The binding site on acylphosphatase from Geotalea uraniireducens posed a problem of mixed chemistry. Its largely helical surface placed aromatic side chains among both arginines and aspartates, so a binder had to cover nonpolar surface while accommodating charges of either sign. The binder was a 117-residue nanobody, and residues are numbered sequentially along each chain, not by an antibody scheme. All structures and changes in binding described here were predicted by computation, not measured at the bench.

Target sequence: MKIRAMVTVKGMVQGVNFRRYTQQTAMRFNVSGWVKNLPNGSVAGCFEGEENDVAALIDWCRQGPGSARVSGVEVERGEFTGEFDDFHIAY

Starting nanobody: QLQLVESGGGLVQAGGSMRLSCAASGFSDIVEVGWHRQAPGKQRELVAKIYHSVTKYDDSVKGRFTISRDNTKNTVYLQMNSLKVEDTAVYYCAADAFRDGDLHRYWGQGTQVTVSS

A model of the two together, with the target as the first chain:
């Protein structure tokens, strides 16, 4: 089953390549969508794909790369749209 | 140093079973681990992979092979049941891990699996 998840990643997650790490991991997990930095210091994202693949990417975000300090991940589940064909860094 | 060590290969009769092991050391940011195989005269192909709790299989081995992970030993296994002569190949462990901000694939040396009729 394909799903859509809107996420907000909180913590020390900007200026540490978090979006680049997320993009490469998403492509490996066959998850499409985007991530971007928010003015408040968080990283927002939209993840679409198979439910277990999206869940794996969200769990990866909770850990984050060694350069980041993730304090929390907020998730809002939505309906799959199919509007994305890759995973990109948005601005 | 980053190292992947495969073990468990050898000779087995068709219909038999074998378990391969892949021990990983020195990795800090593994994203996924997989088993690939290369039969004589063919390209190396994915057999199975595991990331987080997700497993994926090539159709040719689905229902016969099982990939699993032992987190306490940093080791990934490939249980191969109902082996066929067509499964004869060198089996390679691969780990996808971040290094210097980029995702890289690392390979083990391979272990030979030979299935005889």
């Amino acid at each position: 089953m394909k799903i859509r998840a809107m996420v907000t990643v909180k913590g020390m997650v900007q200026g540490v390549n978090f979006r680049r790490y997320t993009q490469q991991t998403a492509m490996r997990f066959n998850v499409s969508g985007w991530v971007k930095n928010l003015p408040n210091g968080s990283v927002a994202g939209c993840f679409e794909g198979e439910e277990n693949d999206v869940a794996a990417l969200i769990d990866w975000c909770r850990q984050g790369p060694g350069s980041a300090r993730v304090s929390g991940v907020e998730v809002e589940r939505g309906e799959f749209t199919g509007e994305f064909d890759d995973f990109h860094i948005a601005y | 140093q980053l190292q992947l060590v495969e073990s468990g290969g050898g000779l087995v009769q068709a219909g038999g079973s074998m378990r391969l092991s892949c021990a990983a050391s020195g990795f800090s940011d593994i994203v996924e681990v997989g088993w690939h195989r290369q039969a004589p005269g063919k390209q190396r192909e994915l057999v199975a992979k595991i990331y987080h709790s997700v497993t994926k299989y090539d159709d040719s081995v689905k229902g016969r092979f099982t990939i699993s992970r032992d987190n306490t030993k940093n080791t990934v296994y490939l249980q191969m049941n109902s082996l066929k002569v067509e499964d004869t190949a060198v089996y390679y462990c691969a780990a996808d891990a971040f290094r210097d901000g980029d995702l890289h694939r690392y390979w083990g040396q391979g272990t030979q699996v030979t299935v005889s009729s």

## Variant 1: Y51F/D102Y

Y51F/D102Y, spanning CDR2 and CDR3, was predicted to weaken binding greatly relative to the starting nanobody, which remained the parent sequence. Like the original tyrosine, binder Phe51 lay against target Phe29 and Ala56, but it lacked the hydroxyl that had hydrogen-bonded to target Asp53. Binder Asp102 had formed a salt bridge with target Arg20, whereas Tyr102 only grazed Arg20 and Gln24. Either lost polar interaction could have contributed.

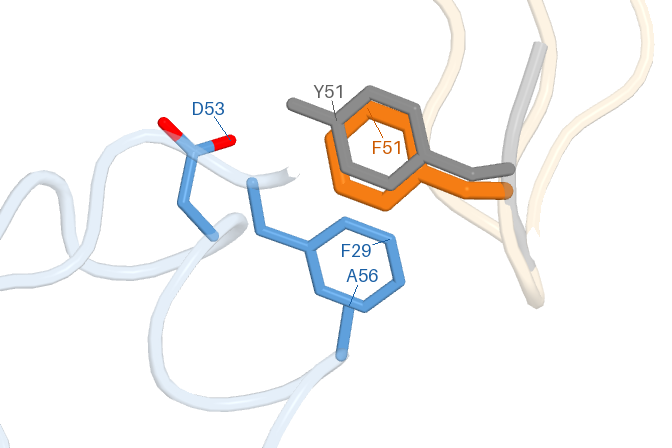
Y51F is shown with the old side chain in gray, the new one in orange, and target Phe29, Asp53 and Ala56 in blue. Dashes in these pictures mark polar contacts in a single prediction; the description keeps to bonds found in a majority of the models.

## Variant 2: Y51E/F98Y

Predicted affinity decreased sharply with Y51E/F98Y, and the pair was dropped. In the parent sequence, Phe98 in CDR3 rested against target Tyr21 and Gln24. The variant could not be placed reliably, so its contacts were unknown. Glutamate at binder position 51 would have removed a ring and brought negative charge near target Asp53, a plausible penalty that could not be separated from the effect of F98Y.

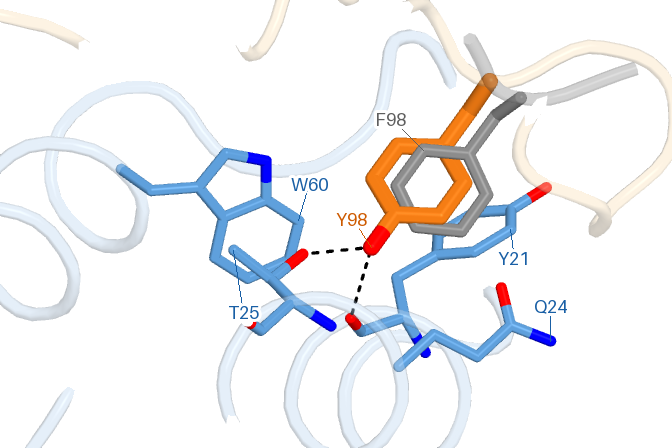
F98Y is shown with target Tyr21, Gln24, Thr25 and Trp60.

## Variant 3: V31N/D96Q

V31N/D96Q was predicted to weaken binding severely and was not kept. Val31 in CDR1 had touched target Phe29, while Asp96 in CDR3 had formed a salt bridge with target Arg28. No dependable binding arrangement emerged. The amides probably suited neither role, since asparagine made a nonpolar contact polar and glutamine removed the charge that complemented the arginine.

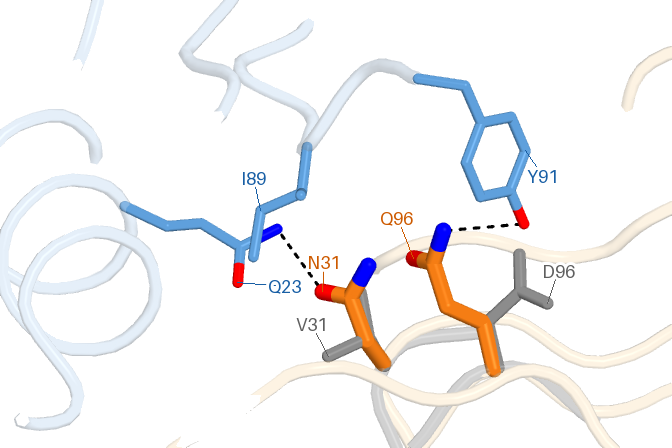
V31N/D96Q is shown with the old binder overlaid on the new pose, near target Gln23, Ile89 and Tyr91.

## Variant 4: H52F

With H52F in CDR2, predicted affinity increased. Binder His52 had contacted target Ala56 and Asp59, hydrogen-bonding to the latter. Phenylalanine gave up that bond but kept both neighbors and also reached target Phe29 and Trp60. Broader nonpolar contact apparently outweighed the lost hydrogen bond, and this variant became the parent sequence.

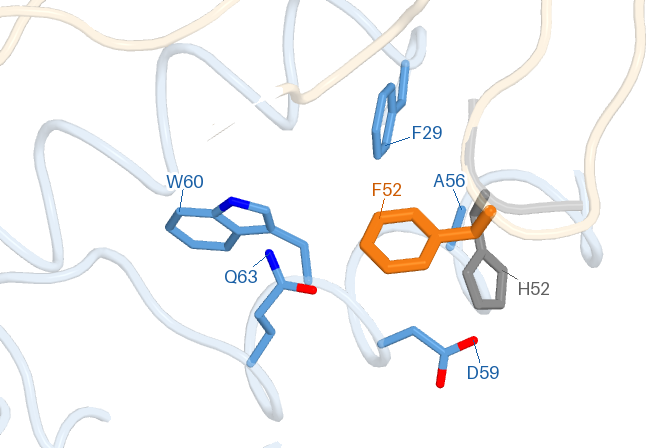
H52F is shown among target Phe29, Ala56, Asp59, Trp60 and Gln63.

## Variant 5: Y51W/R105W

Y51W/R105W brought a large decrease in predicted affinity and was set aside. Arg105 in CDR3 had sat near the similarly charged target Arg28, so replacing it might have relieved repulsion. However, tryptophan at binder position 51 may have been too bulky to reproduce the fit of tyrosine against target Phe29, Ala56 and Asp53. The modelled complex was too uncertain to show which edit was responsible.

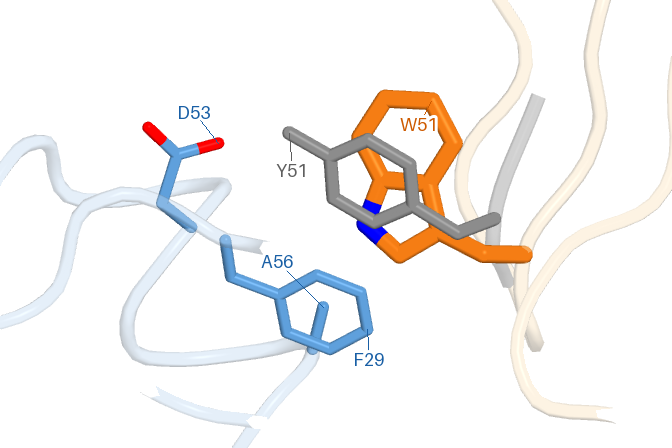
Y51W is shown beside target Phe29, Asp53 and Ala56.

## Variant 6: K49Y

The CDR2 edit K49Y was predicted to weaken binding, so lysine stayed. Binder Lys49 had placed a positive charge near target Arg28, while tyrosine found no stable partner on the target. Binder Val31 gained contacts with target Arg28 and Trp60. These changes did not explain the decrease, but they showed that removing an apparent repulsion need not help.

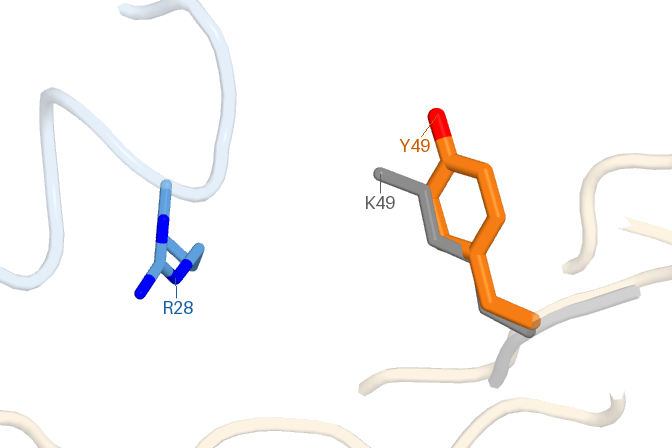
K49Y is shown with target Arg28.

## Variant 7: Y51R

Y51R left predicted affinity about the same and was not carried forward. Binder Arg51 still lay against target Phe29 and Ala56, and it replaced the hydrogen bond to target Asp53 with a salt bridge. Meanwhile, binder Lys56 lost its own bridge to Asp53, and binder Phe52 lost contact with Phe29 and Ala56. New contacts appeared elsewhere, including binder Val31 against target Thr25. The gains and losses seemed to cancel, with arginine taking over an acidic partner that was already engaged.

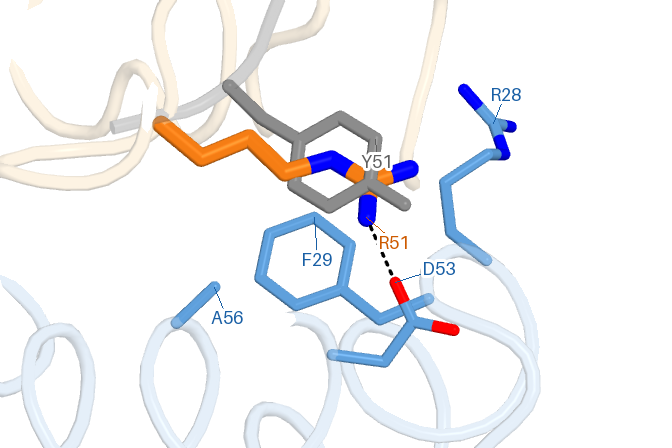
Y51R is shown among target Arg28, Phe29, Asp53 and Ala56.

## Variant 8: V31S

Predicted affinity decreased greatly with V31S, and the parent sequence was retained. Where binder Val31 had rested on target Phe29, serine only brushed Phe29 and Thr25. Hydrogen bonds also shifted in CDR3, with the backbone of binder Gly101 switching from target Gln24 to Tyr21. This single edit suggested that position 31 needed nonpolar bulk against the target ring, consistent with the earlier variant containing V31N.

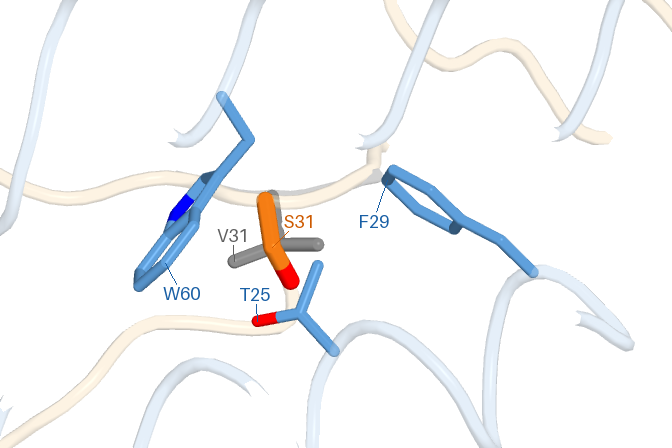
V31S is shown with target Thr25, Phe29 and Trp60.

## Variant 9: F52Y

F52Y made little difference to predicted affinity, and phenylalanine was kept. Binder Tyr52 preserved the contacts with target Phe29, Ala56, Asp59 and Trp60, and added a hydrogen bond to the Trp60 backbone. That bond may have only repaid the cost of taking the hydroxyl out of water.

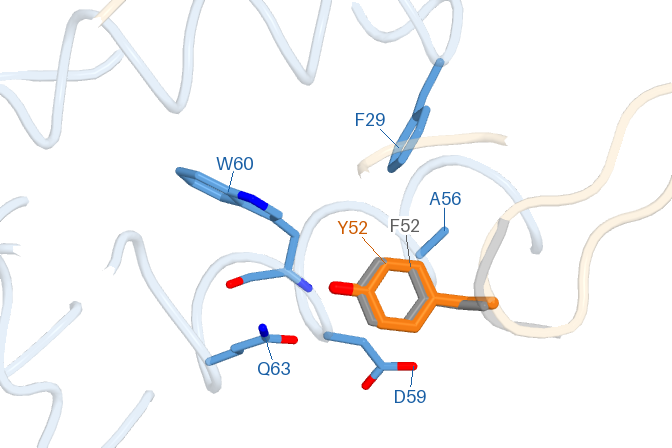
F52Y is shown among target Phe29, Ala56, Asp59, Trp60 and Gln63.

## Variant 10: E32V/R105E

E32V/R105E was predicted to strengthen binding and became the parent sequence. In CDR1, Glu32 had contacted target Arg28 and formed a salt bridge with it. Valine lost the bridge but touched both Arg28 and target Phe29. Binder Glu105 made no lasting contact, although the edit removed a positive charge near Arg28. Better nonpolar coverage of Phe29, reduced repulsion or both could have produced the gain.

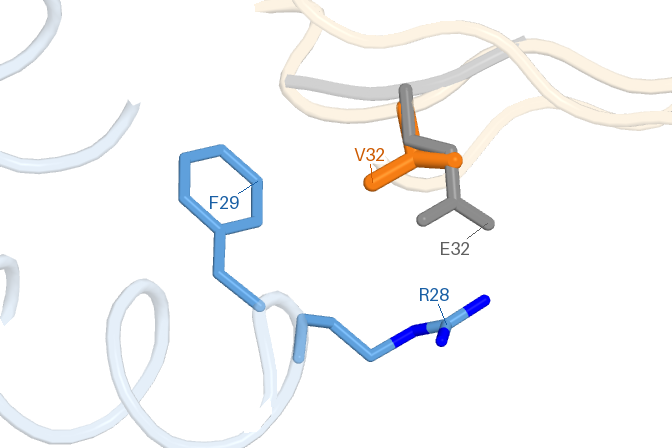
E32V is shown beside target Arg28 and Phe29.

## Variant 11: V32I/F52S

Predicted affinity held roughly steady with V32I/F52S, which was not adopted. Binder Ile32 touched target Phe29 but no longer Arg28. Binder Ser52 gave up the broad contacts of the ring, staying against target Ala56 and hydrogen-bonding to its backbone, while binder Ser53 gained a hydrogen bond to target Asp59. These bonds or the larger Ile32 may have compensated. In this combination, at least, an aromatic residue at position 52 was dispensable.

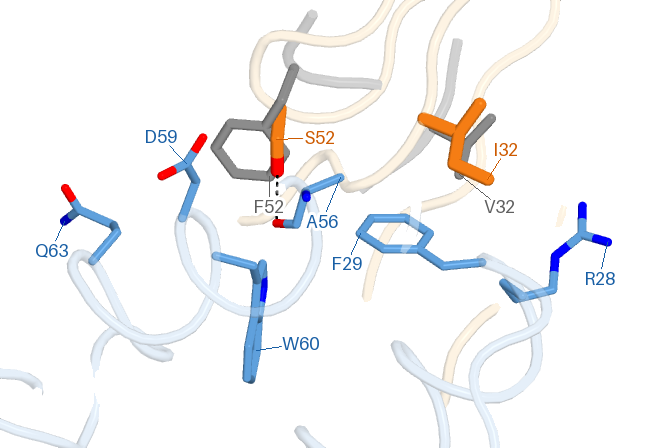
V32I/F52S is shown with target Arg28, Phe29, Ala56, Asp59, Trp60 and Gln63.

## Variant 12: H104S/E105R

H104S/E105R in CDR3 gave a slight increase in predicted affinity and became the parent sequence. Neither histidine nor serine at binder position 104 engaged the target consistently, and the restored Arg105 again lay near target Arg28. The contacts offered no reason for the small gain. The result did cast doubt on charge relief at position 105 as the explanation for variant 10.

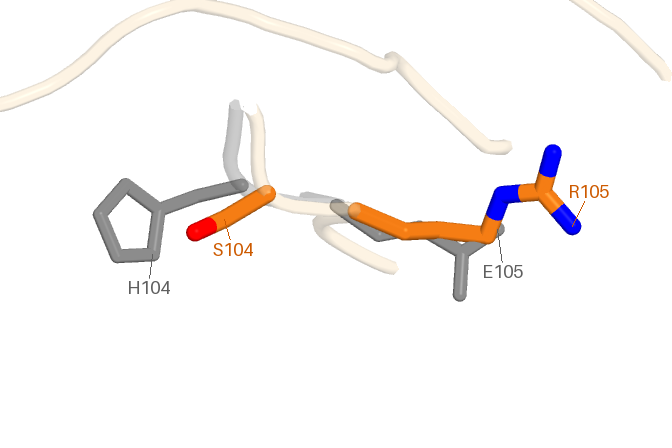
H104S/E105R is shown with no target residue close enough to be drawn.

## Variant 13: L103D

L103D was predicted to weaken binding and was discarded. Leu103 in CDR3 had lain against target Gln24 and Arg28 and hydrogen-bonded to both through its backbone. Aspartate held no persistent contact, despite having the charge to complement arginine. Binder Gly101 also lost its backbone bonds to target Arg20 and Gln24, and binder Asp102 lost its bridge to Arg20. The leucine side chain therefore probably helped seat this whole stretch of loop.

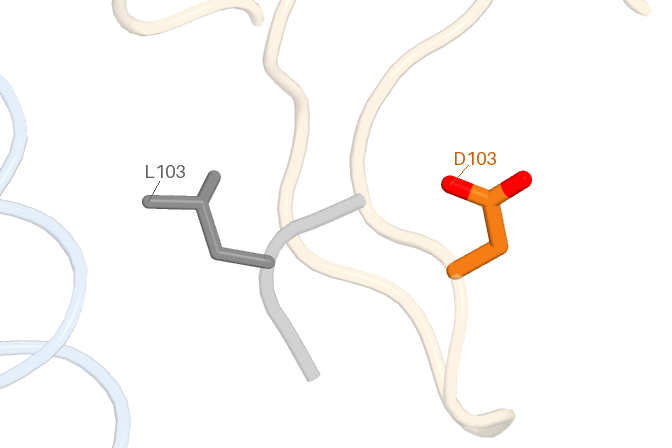
L103D is shown with the old binder overlaid on the new pose and no target residue near enough to be drawn.

## Variant 14: Y51K/L103Y

A steep decrease in predicted affinity followed Y51K/L103Y, leaving the parent sequence unchanged. The edits replaced both the binder tyrosine that linked target Phe29 and Asp53 and the leucine beside target Gln24 and Arg28. No trustworthy pose was obtained. Lysine may have lacked the flat surface shared by tyrosine and arginine, or Tyr103 may have unseated CDR3.

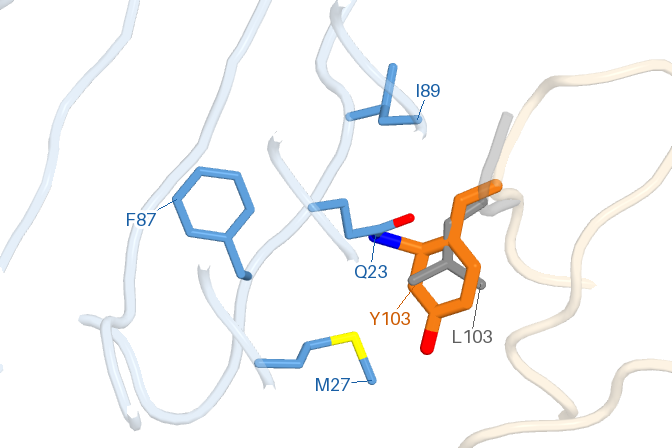
L103Y is shown with the old binder overlaid on the new pose, near target Gln23, Met27, Phe87 and Ile89.

## Variant 15: Y51I/F98P

Y51I/F98P was predicted to weaken binding greatly and was not kept. Binder Ile51 touched target Arg28 and Phe29 but lost the Ala56 contact and the Asp53 hydrogen bond. Binder Pro98 retained target Tyr21 but not Gln24. Binder Val31, Val32 and Phe52 all lost contact with Phe29, suggesting that the pair disturbed the interface well beyond the edited positions.

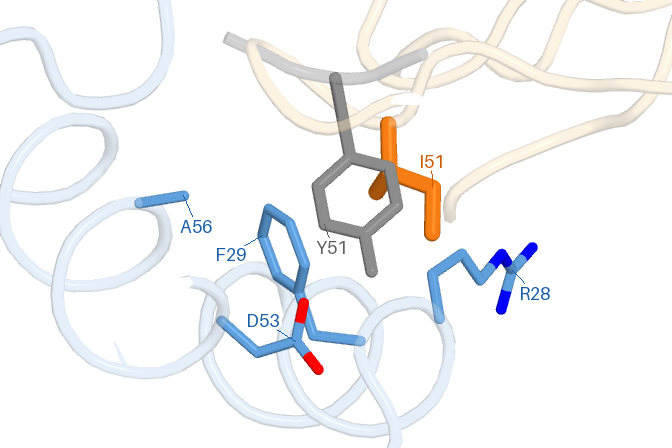
Y51I is shown among target Arg28, Phe29, Asp53 and Ala56.

## The resulting design

The best design was variant 12, which carried E32V/H52F/H104S relative to the start, with position 105 back at arginine. Its predicted affinity was far higher than that of the starting nanobody, and its interface was modelled with confidence.

Final nanobody: QLQLVESGGGLVQAGGSMRLSCAASGFSDIVVVGWHRQAPGKQRELVAKIYFSVTKYDDSVKGRFTISRDNTKNTVYLQMNSLKVEDTAVYYCAADAFRDGDLSRYWGQGTQVTVSS

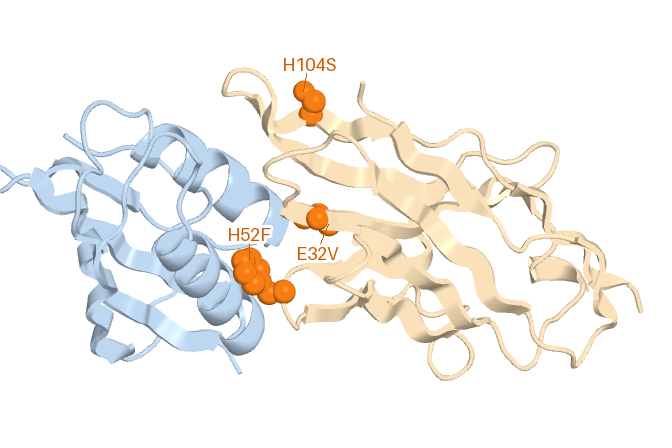
The whole final complex is shown with the target in pale blue, the binder in pale orange and the side chains that differ from the start as orange spheres.

## What the target wants from a binder

The predictions favored nonpolar coverage of target Phe29, supplied by binder Val31, Val32, Tyr51 and Phe52. At position 52, phenylalanine and tyrosine served about equally and both reached target Trp60, although serine was tolerated alongside Ile32. Position 51 did best with tyrosine or arginine, each able to lie against Phe29 while making a polar contact with target Asp53.

In CDR3, the favored designs kept Leu103 against target Gln24 and Arg28, with backbone hydrogen bonds from Gly101 and Leu103. They also kept binder Phe98 against target Tyr21, and the acidic binder residues Asp96 and Asp102 paired with target Arg28 and Arg20, respectively. Positions 96, 98 and 102 were edited only in combinations, so their individual importance remained uncertain.

The predictions argued against small polar residues at binder position 31, aspartate at 103 and tyrosine at 49. They also discouraged choosing edits by charge alone, since the best design gave up the Glu32 salt bridge and tolerated Arg105 near target Arg28.